# Reading a nanobody interface, one replacement at a time

A tryptophan on a helix offered the largest aromatic surface at this binding site. It belonged to the target, a Nocardiopsaceae nucleic-acid-binding protein implicated in transcription termination, and the binder was a nanobody. Every structure and effect described here was computed, with no input from binding measurements.

Target sequence: MSPRGRMGDNSAAPVRTCVGCKSKAAQSDLIRLALDGDAVVCDHARRLPGRGAYLHPDRRCWEAAQRRQVWPRVFRVKRALDISPAAEWFAAV

Starting nanobody: QLQLVESGGGLVQAGGSMRLSCAASRNIRTFLVGWHRQAPGKQRELVAKIILSFTNYADSVKGRFTISRDNTKNTVYLQMNSLKVEDTAVYYCAALDPFTKEDYWGQGTQVTVSS

The predicted pose of the binder on its target:
Amino acid sequence: MSPRGRMGDNSAAPVRTCVGCKSKAAQSDLIRLALDGDAVVCDHARRLPGRGAYLHPDRRCWEAAQRRQVWPRVFRVKRALDISPAAEWFAAV
Amino acid sequence: QLQLVESGGGLVQAGGSMRLSCAASRNIRTFLVGWHRQAPGKQRELVAKIILSFTNYADSVKGRFTISRDNTKNTVYLQMNSLKVEDTAVYYCAALDPFTKEDYWGQGTQVTVSS
């Protein structure tokens, strides 16, 4: 359940940009990716702290993000990242 | 452990409508849930799938079938409209946990579309 705003608030549910297809979508329609150490993991329960990246749960969006090599930029890191856990997740969907 | 039970199949005239239900024994909100079908002599094919609010359809059913769910009942539905004889098949519900890769299947429900 999304938190409700307060006093004069007419905000909609959070909107994010899918880093694959670059389309805007409600956060509830996207999978959050986050860092667990050096690994990029799917963190739908939002248990991991830090910066998140959002994708549709669709292989095509995953592949587009990979082609754009988005991960160092979106997570603002200069080190090598292990994308295997996220890749395995998207291979299942 | 997860059990899936399909219901709602049967005989229907071409052009008609039918709704299938897939009842899960526990919460499947984060699972990838799909309807698959297998006609006699054919390979099983994915018809529709849903994960969170995201849906996807086989081209052969796009515009005619709608997958949806009711999280309060742990149930996923397939609404089938404008049915054709070629939609005749056994329809299976499947649920995959994309984190654990556990994969669960129902026993299937027959849909027969008569001309």

Residues are numbered sequentially along each chain, not by an antibody scheme. Each mutant carried one replacement in a binding loop (CDR1, CDR2 or CDR3) and was compared with the parent, the best design up to that point.

## Aspartate in place of Phe99

The binder's Phe99, in CDR3, rested against the target's Cys42, His44 and Trp89. Once aspartate was in the sequence, predicted affinity was lower. The mutant could not be placed reliably on the target, perhaps because a short, charged side chain suited this largely nonpolar patch poorly.

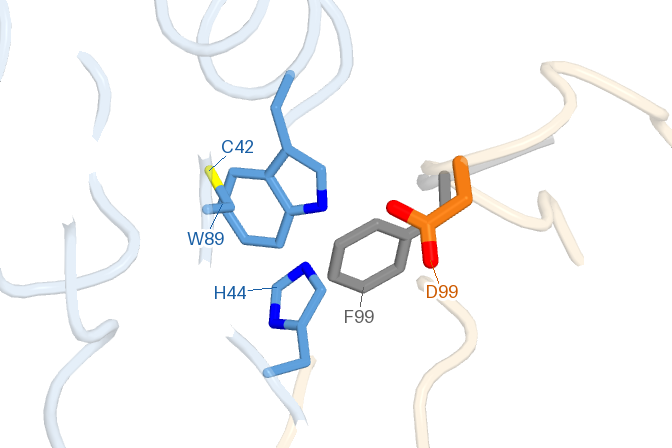
Aspartate (orange) in place of Phe99 (gray), with the target's Cys42, His44 and Trp89 in blue. In every panel, a dashed line is a polar contact in that particular model; some don't hold up in repeat predictions, and the text doesn't count them.

## Glycine in place of Thr30

In CDR1, Thr30 lay against the target's His44. With glycine there, the binder was predicted to grip far more loosely than the parent. No dependable binding arrangement emerged. Losing the side chain may have both removed a contact and slackened the loop.

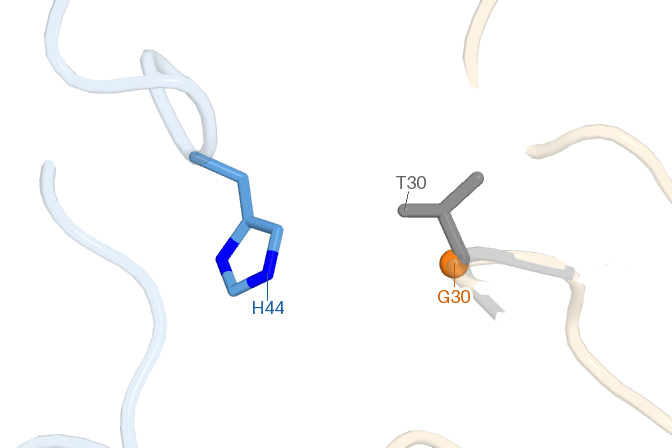
Glycine in place of Thr30, overlaid on the parent's pose near the target's His44.

## Phenylalanine in place of Lys101

Lys101 of CDR3 leaned on the target's Ala92. Phenylalanine here was predicted to be highly detrimental to binding. The modelled complex was too uncertain to show new contacts, but a rigid ring may not have fitted where a flexible chain had lain.

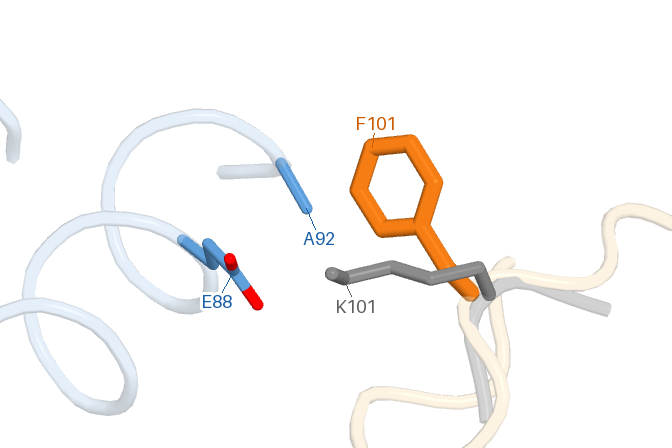
Phenylalanine in place of Lys101, overlaid on the parent's pose beside the target's Glu88 and Ala92.

## Threonine in place of Leu52

Leu52, in CDR2, made a hydrophobic contact with the target's Ile31. Once threonine took its place, computed affinity fell steeply. The binder found no convincing position, plausibly because the shorter, more polar threonine could not cover the same surface.

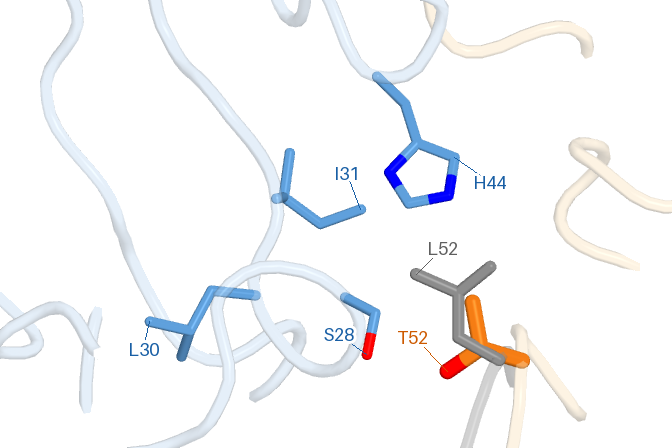
Threonine in place of Leu52, with the target's Ser28, Leu30, Ile31 and His44.

## Histidine in place of Ser53

Next along CDR2, Ser53 formed a hydrogen bond to the target's Asp29. With histidine substituted, the expected grip was much looser than the parent's. The mutant's placement was unresolved. Histidine can donate a hydrogen bond too, but its ring was probably too bulky to reproduce serine's geometry.

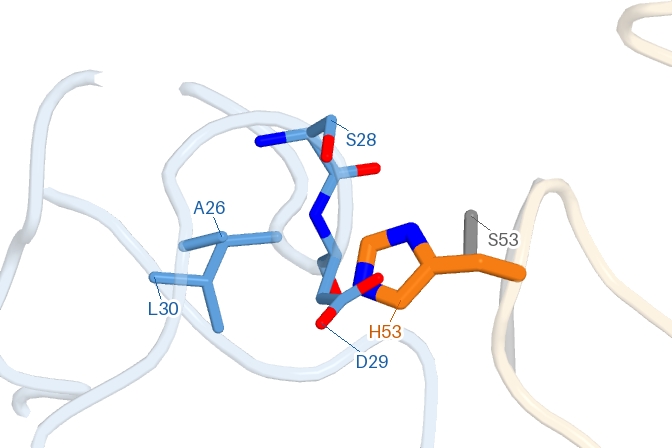
Histidine in place of Ser53, overlaid on the parent's pose near the target's Ser28, Asp29 and Leu30.

## Methionine in place of Phe99

This replacement exchanged the binder's ring beside the target's Cys42, His44 and Trp89 for a flexible nonpolar chain. Relative to the parent, it was predicted to be detrimental. There was no reliable complex to inspect, though the result suggested that hydrophobicity alone was not enough.

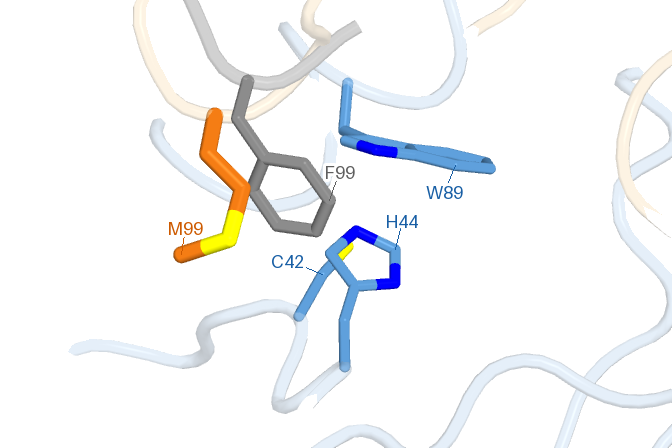
Methionine in place of Phe99, with the target's Cys42, His44 and Trp89.

## Aspartate in place of Ser53

Here a carboxylate replaced the hydroxyl of the binder's Ser53, the hydrogen-bond partner of the target's Asp29. Once aspartate was present, predicted affinity was far lower. The binding geometry remained uncertain, but repulsion between neighbouring negative charges was a reasonable explanation.

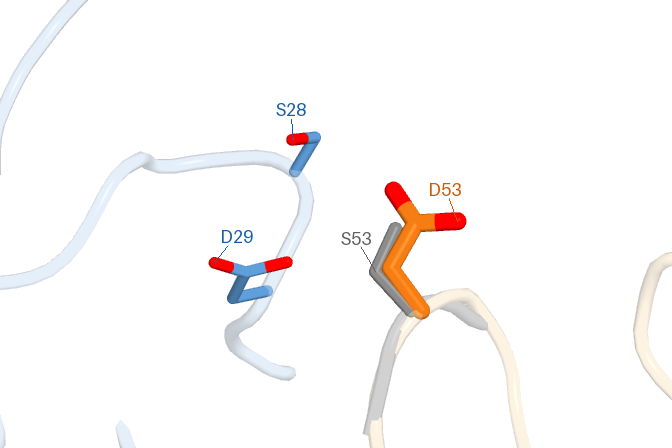
Aspartate in place of Ser53, overlaid on the parent's pose beside the target's Ser28 and Asp29.

## Valine in place of Phe99

Valine put a small, branched side chain where the binder's Phe99 met the target's Cys42, His44 and Trp89. The mutant was modelled as holding on far more loosely than the parent. It had no trustworthy pose. Valine probably lacked the reach to span this patch, and its branching may have strained the loop.

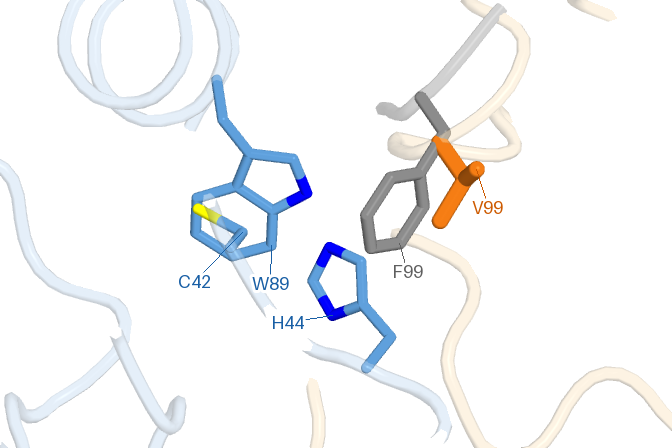
Valine in place of Phe99, with the target's Cys42, His44 and Trp89.

## Glycine in place of Lys101

Glycine removed the binder side chain that lay on the target's Ala92. The replacement was predicted to be strongly detrimental, and no clear docking arrangement remained. Since both phenylalanine and glycine fared badly, crowding could not be the whole story: lysine's length or charge probably contributed something.

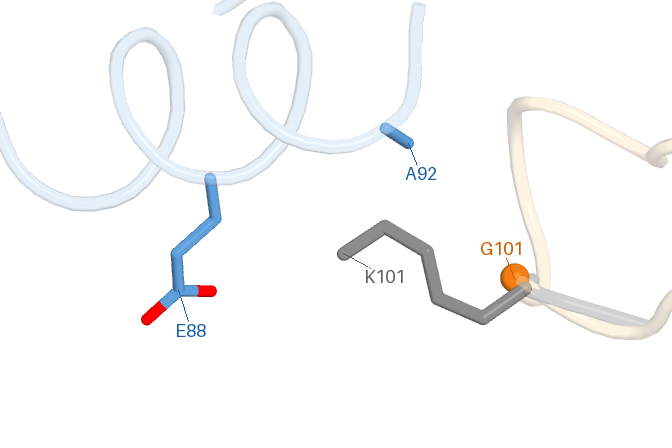
Glycine in place of Lys101, overlaid on the parent's pose near the target's Glu88 and Ala92.

## Asparagine in place of Phe54

The ring of Phe54, in CDR2, sat against Pro57 and Asp58 in a target loop. Once asparagine was in the sequence, predicted affinity was far higher, and this mutant became the parent.

Asn54 still touched both residues, and it added hydrogen bonds to Asp58 and to the backbone of Pro57. The target loop apparently offered polar groups that an amide could satisfy and a phenyl ring could only cover.

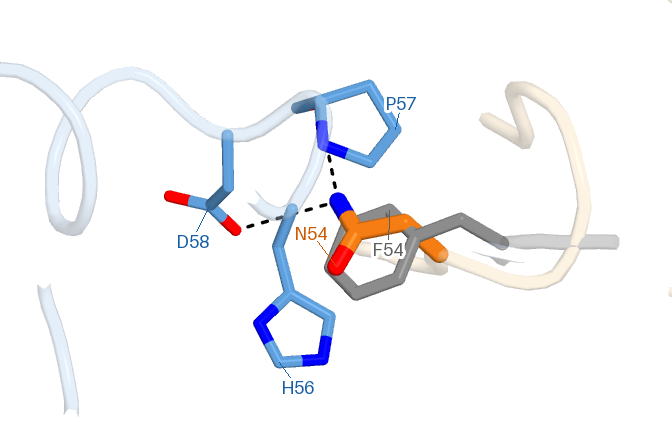
Asparagine in place of Phe54, with the target's His56, Pro57 and Asp58.

## Leucine in place of Thr30

In the new parent, Thr30 only grazed the target's His44. With leucine there, the binder was expected to grip about as tightly as before, so threonine stayed. The leucine settled against His44, while the binder's Leu52 lost contact with the target's Leu30. Neither shift seemed to matter much overall.

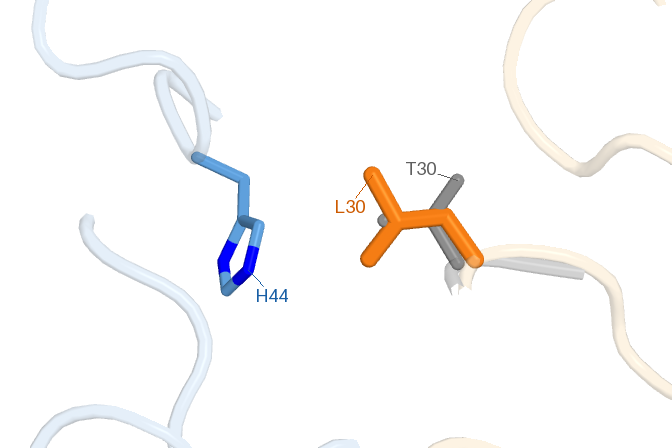
Leucine in place of Thr30, beside the target's His44.

## Valine in place of Ile28

Ile28, in CDR1, had no persistent contact with the target. Valine, shorter by one carbon, was predicted to be beneficial for binding, and it was carried forward with Asn54 as the new parent. Val28 made no lasting contact either, so the interface did not explain the gain. An indirect effect on loop shape was possible.

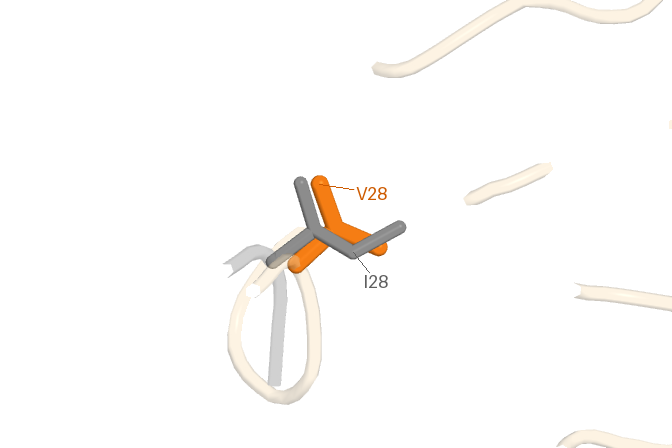
Valine in place of Ile28, with no target residue near enough to be drawn.

## Methionine in place of Phe99, revisited

In this parent, Phe99 touched the target's Cys42 and Trp89. Once methionine was introduced, computed affinity was lower. Met99 kept Trp89 and reached His44 but gave up Cys42. As in the starting design, a flexible chain seemed a poor substitute for a flat aromatic face.

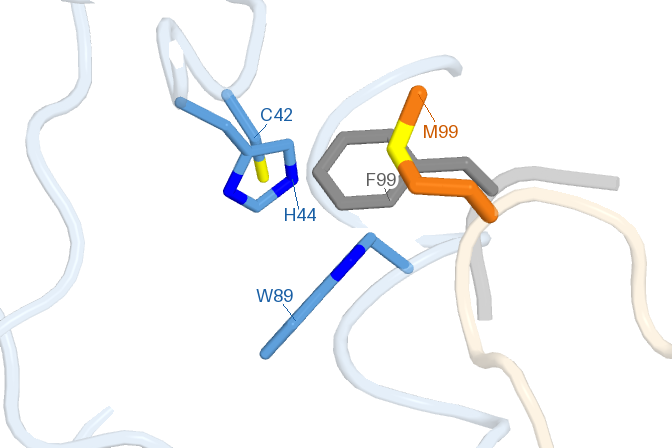
Methionine in place of Phe99, shown with the target's Cys42, His44 and Trp89.

## Leucine in place of Thr30, revisited

With Val28 nearby, the binder's Thr30 still just brushed the target's His44. After the replacement with leucine, the modelled grip roughly matched that of the parent, which was retained. Leucine again made fuller contact with His44, suggesting that extra packing there was worth little.

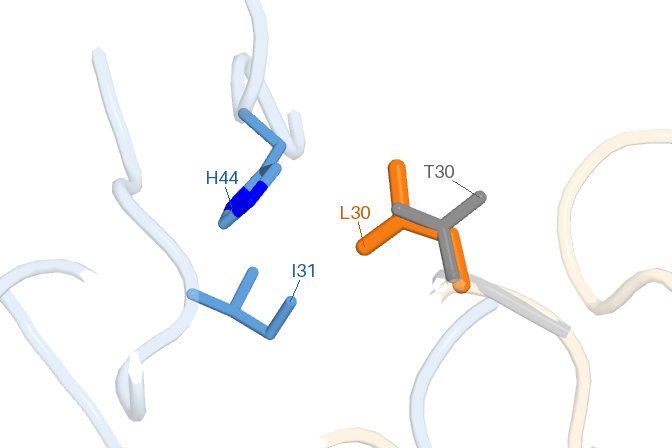
Leucine in place of Thr30, with the target's Ile31 and His44.

## Threonine in place of Ile51

Ile51 of CDR2 bridged the target's Pro57 and Trp89. Threonine was predicted to be severely detrimental relative to the parent. The mutant could not be positioned with confidence. Because threonine shares isoleucine's branching, lost nonpolar bulk and the added hydroxyl were the likelier causes.

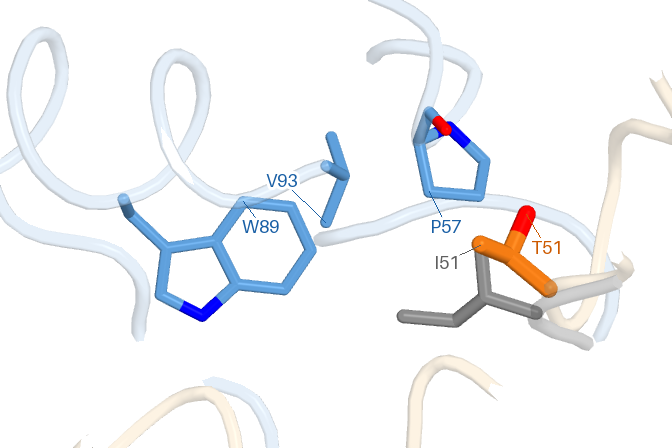
Threonine in place of Ile51, overlaid on the parent's pose with the target's Pro57, Trp89 and Val93.

## Asparagine in place of Lys101

The parent's Lys101 still rested on the target's Ala92. Once asparagine stood there, predicted affinity was much lower.

Asn101 touched the target's Glu88 and hydrogen-bonded to the backbone of its Pro85, and the whole binder shifted. The binder's Leu32 met the target's Trp89 and Ala92, while the binder's Lys49 left the like-charged target Arg59 and bonded to the Ala92 backbone. However, Asn54 lost its hydrogen bond and packing with the target's Asp58. The new contacts apparently did not repay those surrendered.

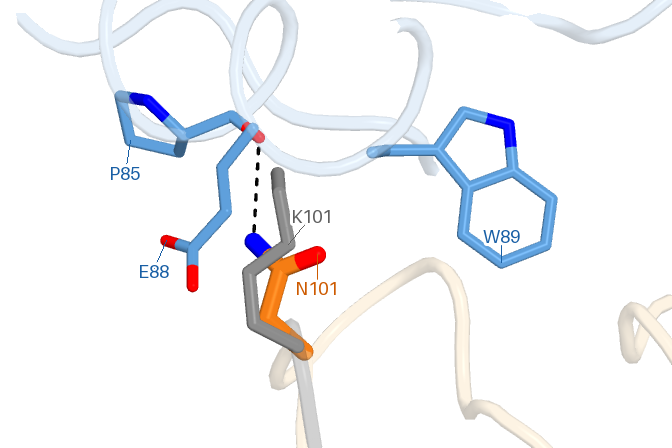
Asparagine in place of Lys101, with the parent overlaid on the new pose near the target's Pro85, Glu88 and Trp89.

## Valine in place of Pro98

Pro98, in CDR3, nestled against the target's Trp89 and Val93. With valine substituted, the binder was predicted to grip more loosely than the parent. Val98 kept only Trp89. The binder's Leu96 and Lys101 also came away from the target's Ala92, and Phe99 from the target's Cys42, suggesting that proline's rigidity had held its neighbours in position.

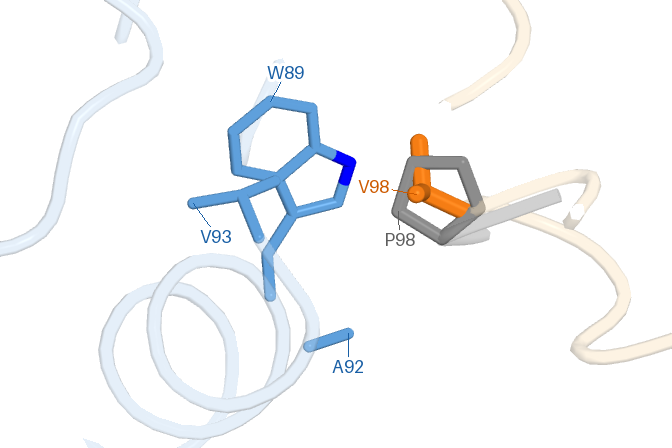
Valine in place of Pro98, with the target's Trp89, Ala92 and Val93.

## The resulting design

The best design overall carried valine in place of Ile28 and asparagine in place of Phe54. It was predicted to bind far better than the starting nanobody, with a confidently modelled interface.

Final nanobody: QLQLVESGGGLVQAGGSMRLSCAASRNVRTFLVGWHRQAPGKQRELVAKIILSNTNYADSVKGRFTISRDNTKNTVYLQMNSLKVEDTAVYYCAALDPFTKEDYWGQGTQVTVSS

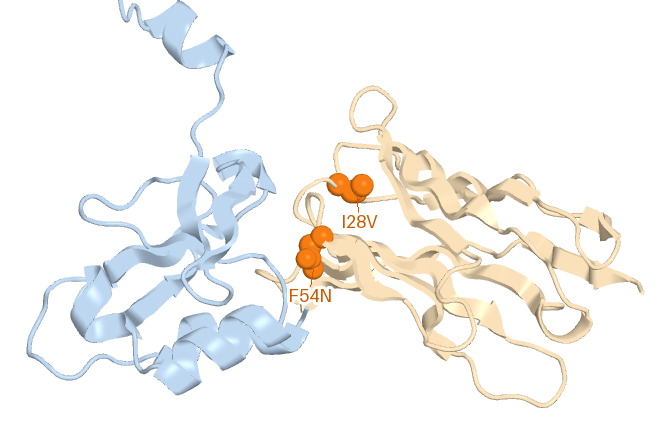
The whole final complex, with the target in pale blue, the binder in pale orange, and the Val28 and Asn54 side chains as orange spheres.

## What this target wanted from a binder

The predictions favored a nonpolar cluster around the target's Trp89: isoleucine at binder position 51, proline at 98 and an aromatic ring at 99. Leucine at 52 extended the packing toward the target's Ile31. Along the helix, the binder's Leu96 and Lys101 covered the target's Ala92, and lysine was preferred to every alternative tried at 101.

At the target's loops, the predictions favored small hydrogen-bonding side chains: serine at binder position 53 for the target's Asp29, and asparagine at 54 for its Pro57 backbone and Asp58. The binder's Asn56 also bonded to the target's Arg60, and Lys49 to the target's Val93 backbone despite lying near Arg59, though neither position was varied. In CDR1, valine was preferred to isoleucine at 28, while threonine and leucine served about equally at 30.

The replacements to avoid, on these predictions, were glycine at 30 or 101, a small polar residue at 51 or 52, bulk or negative charge at 53, and loss of the ring at 98 or 99. Added contacts alone did not ensure better predicted binding. What seemed to count was matching the local chemistry while leaving the rest of the interface in place.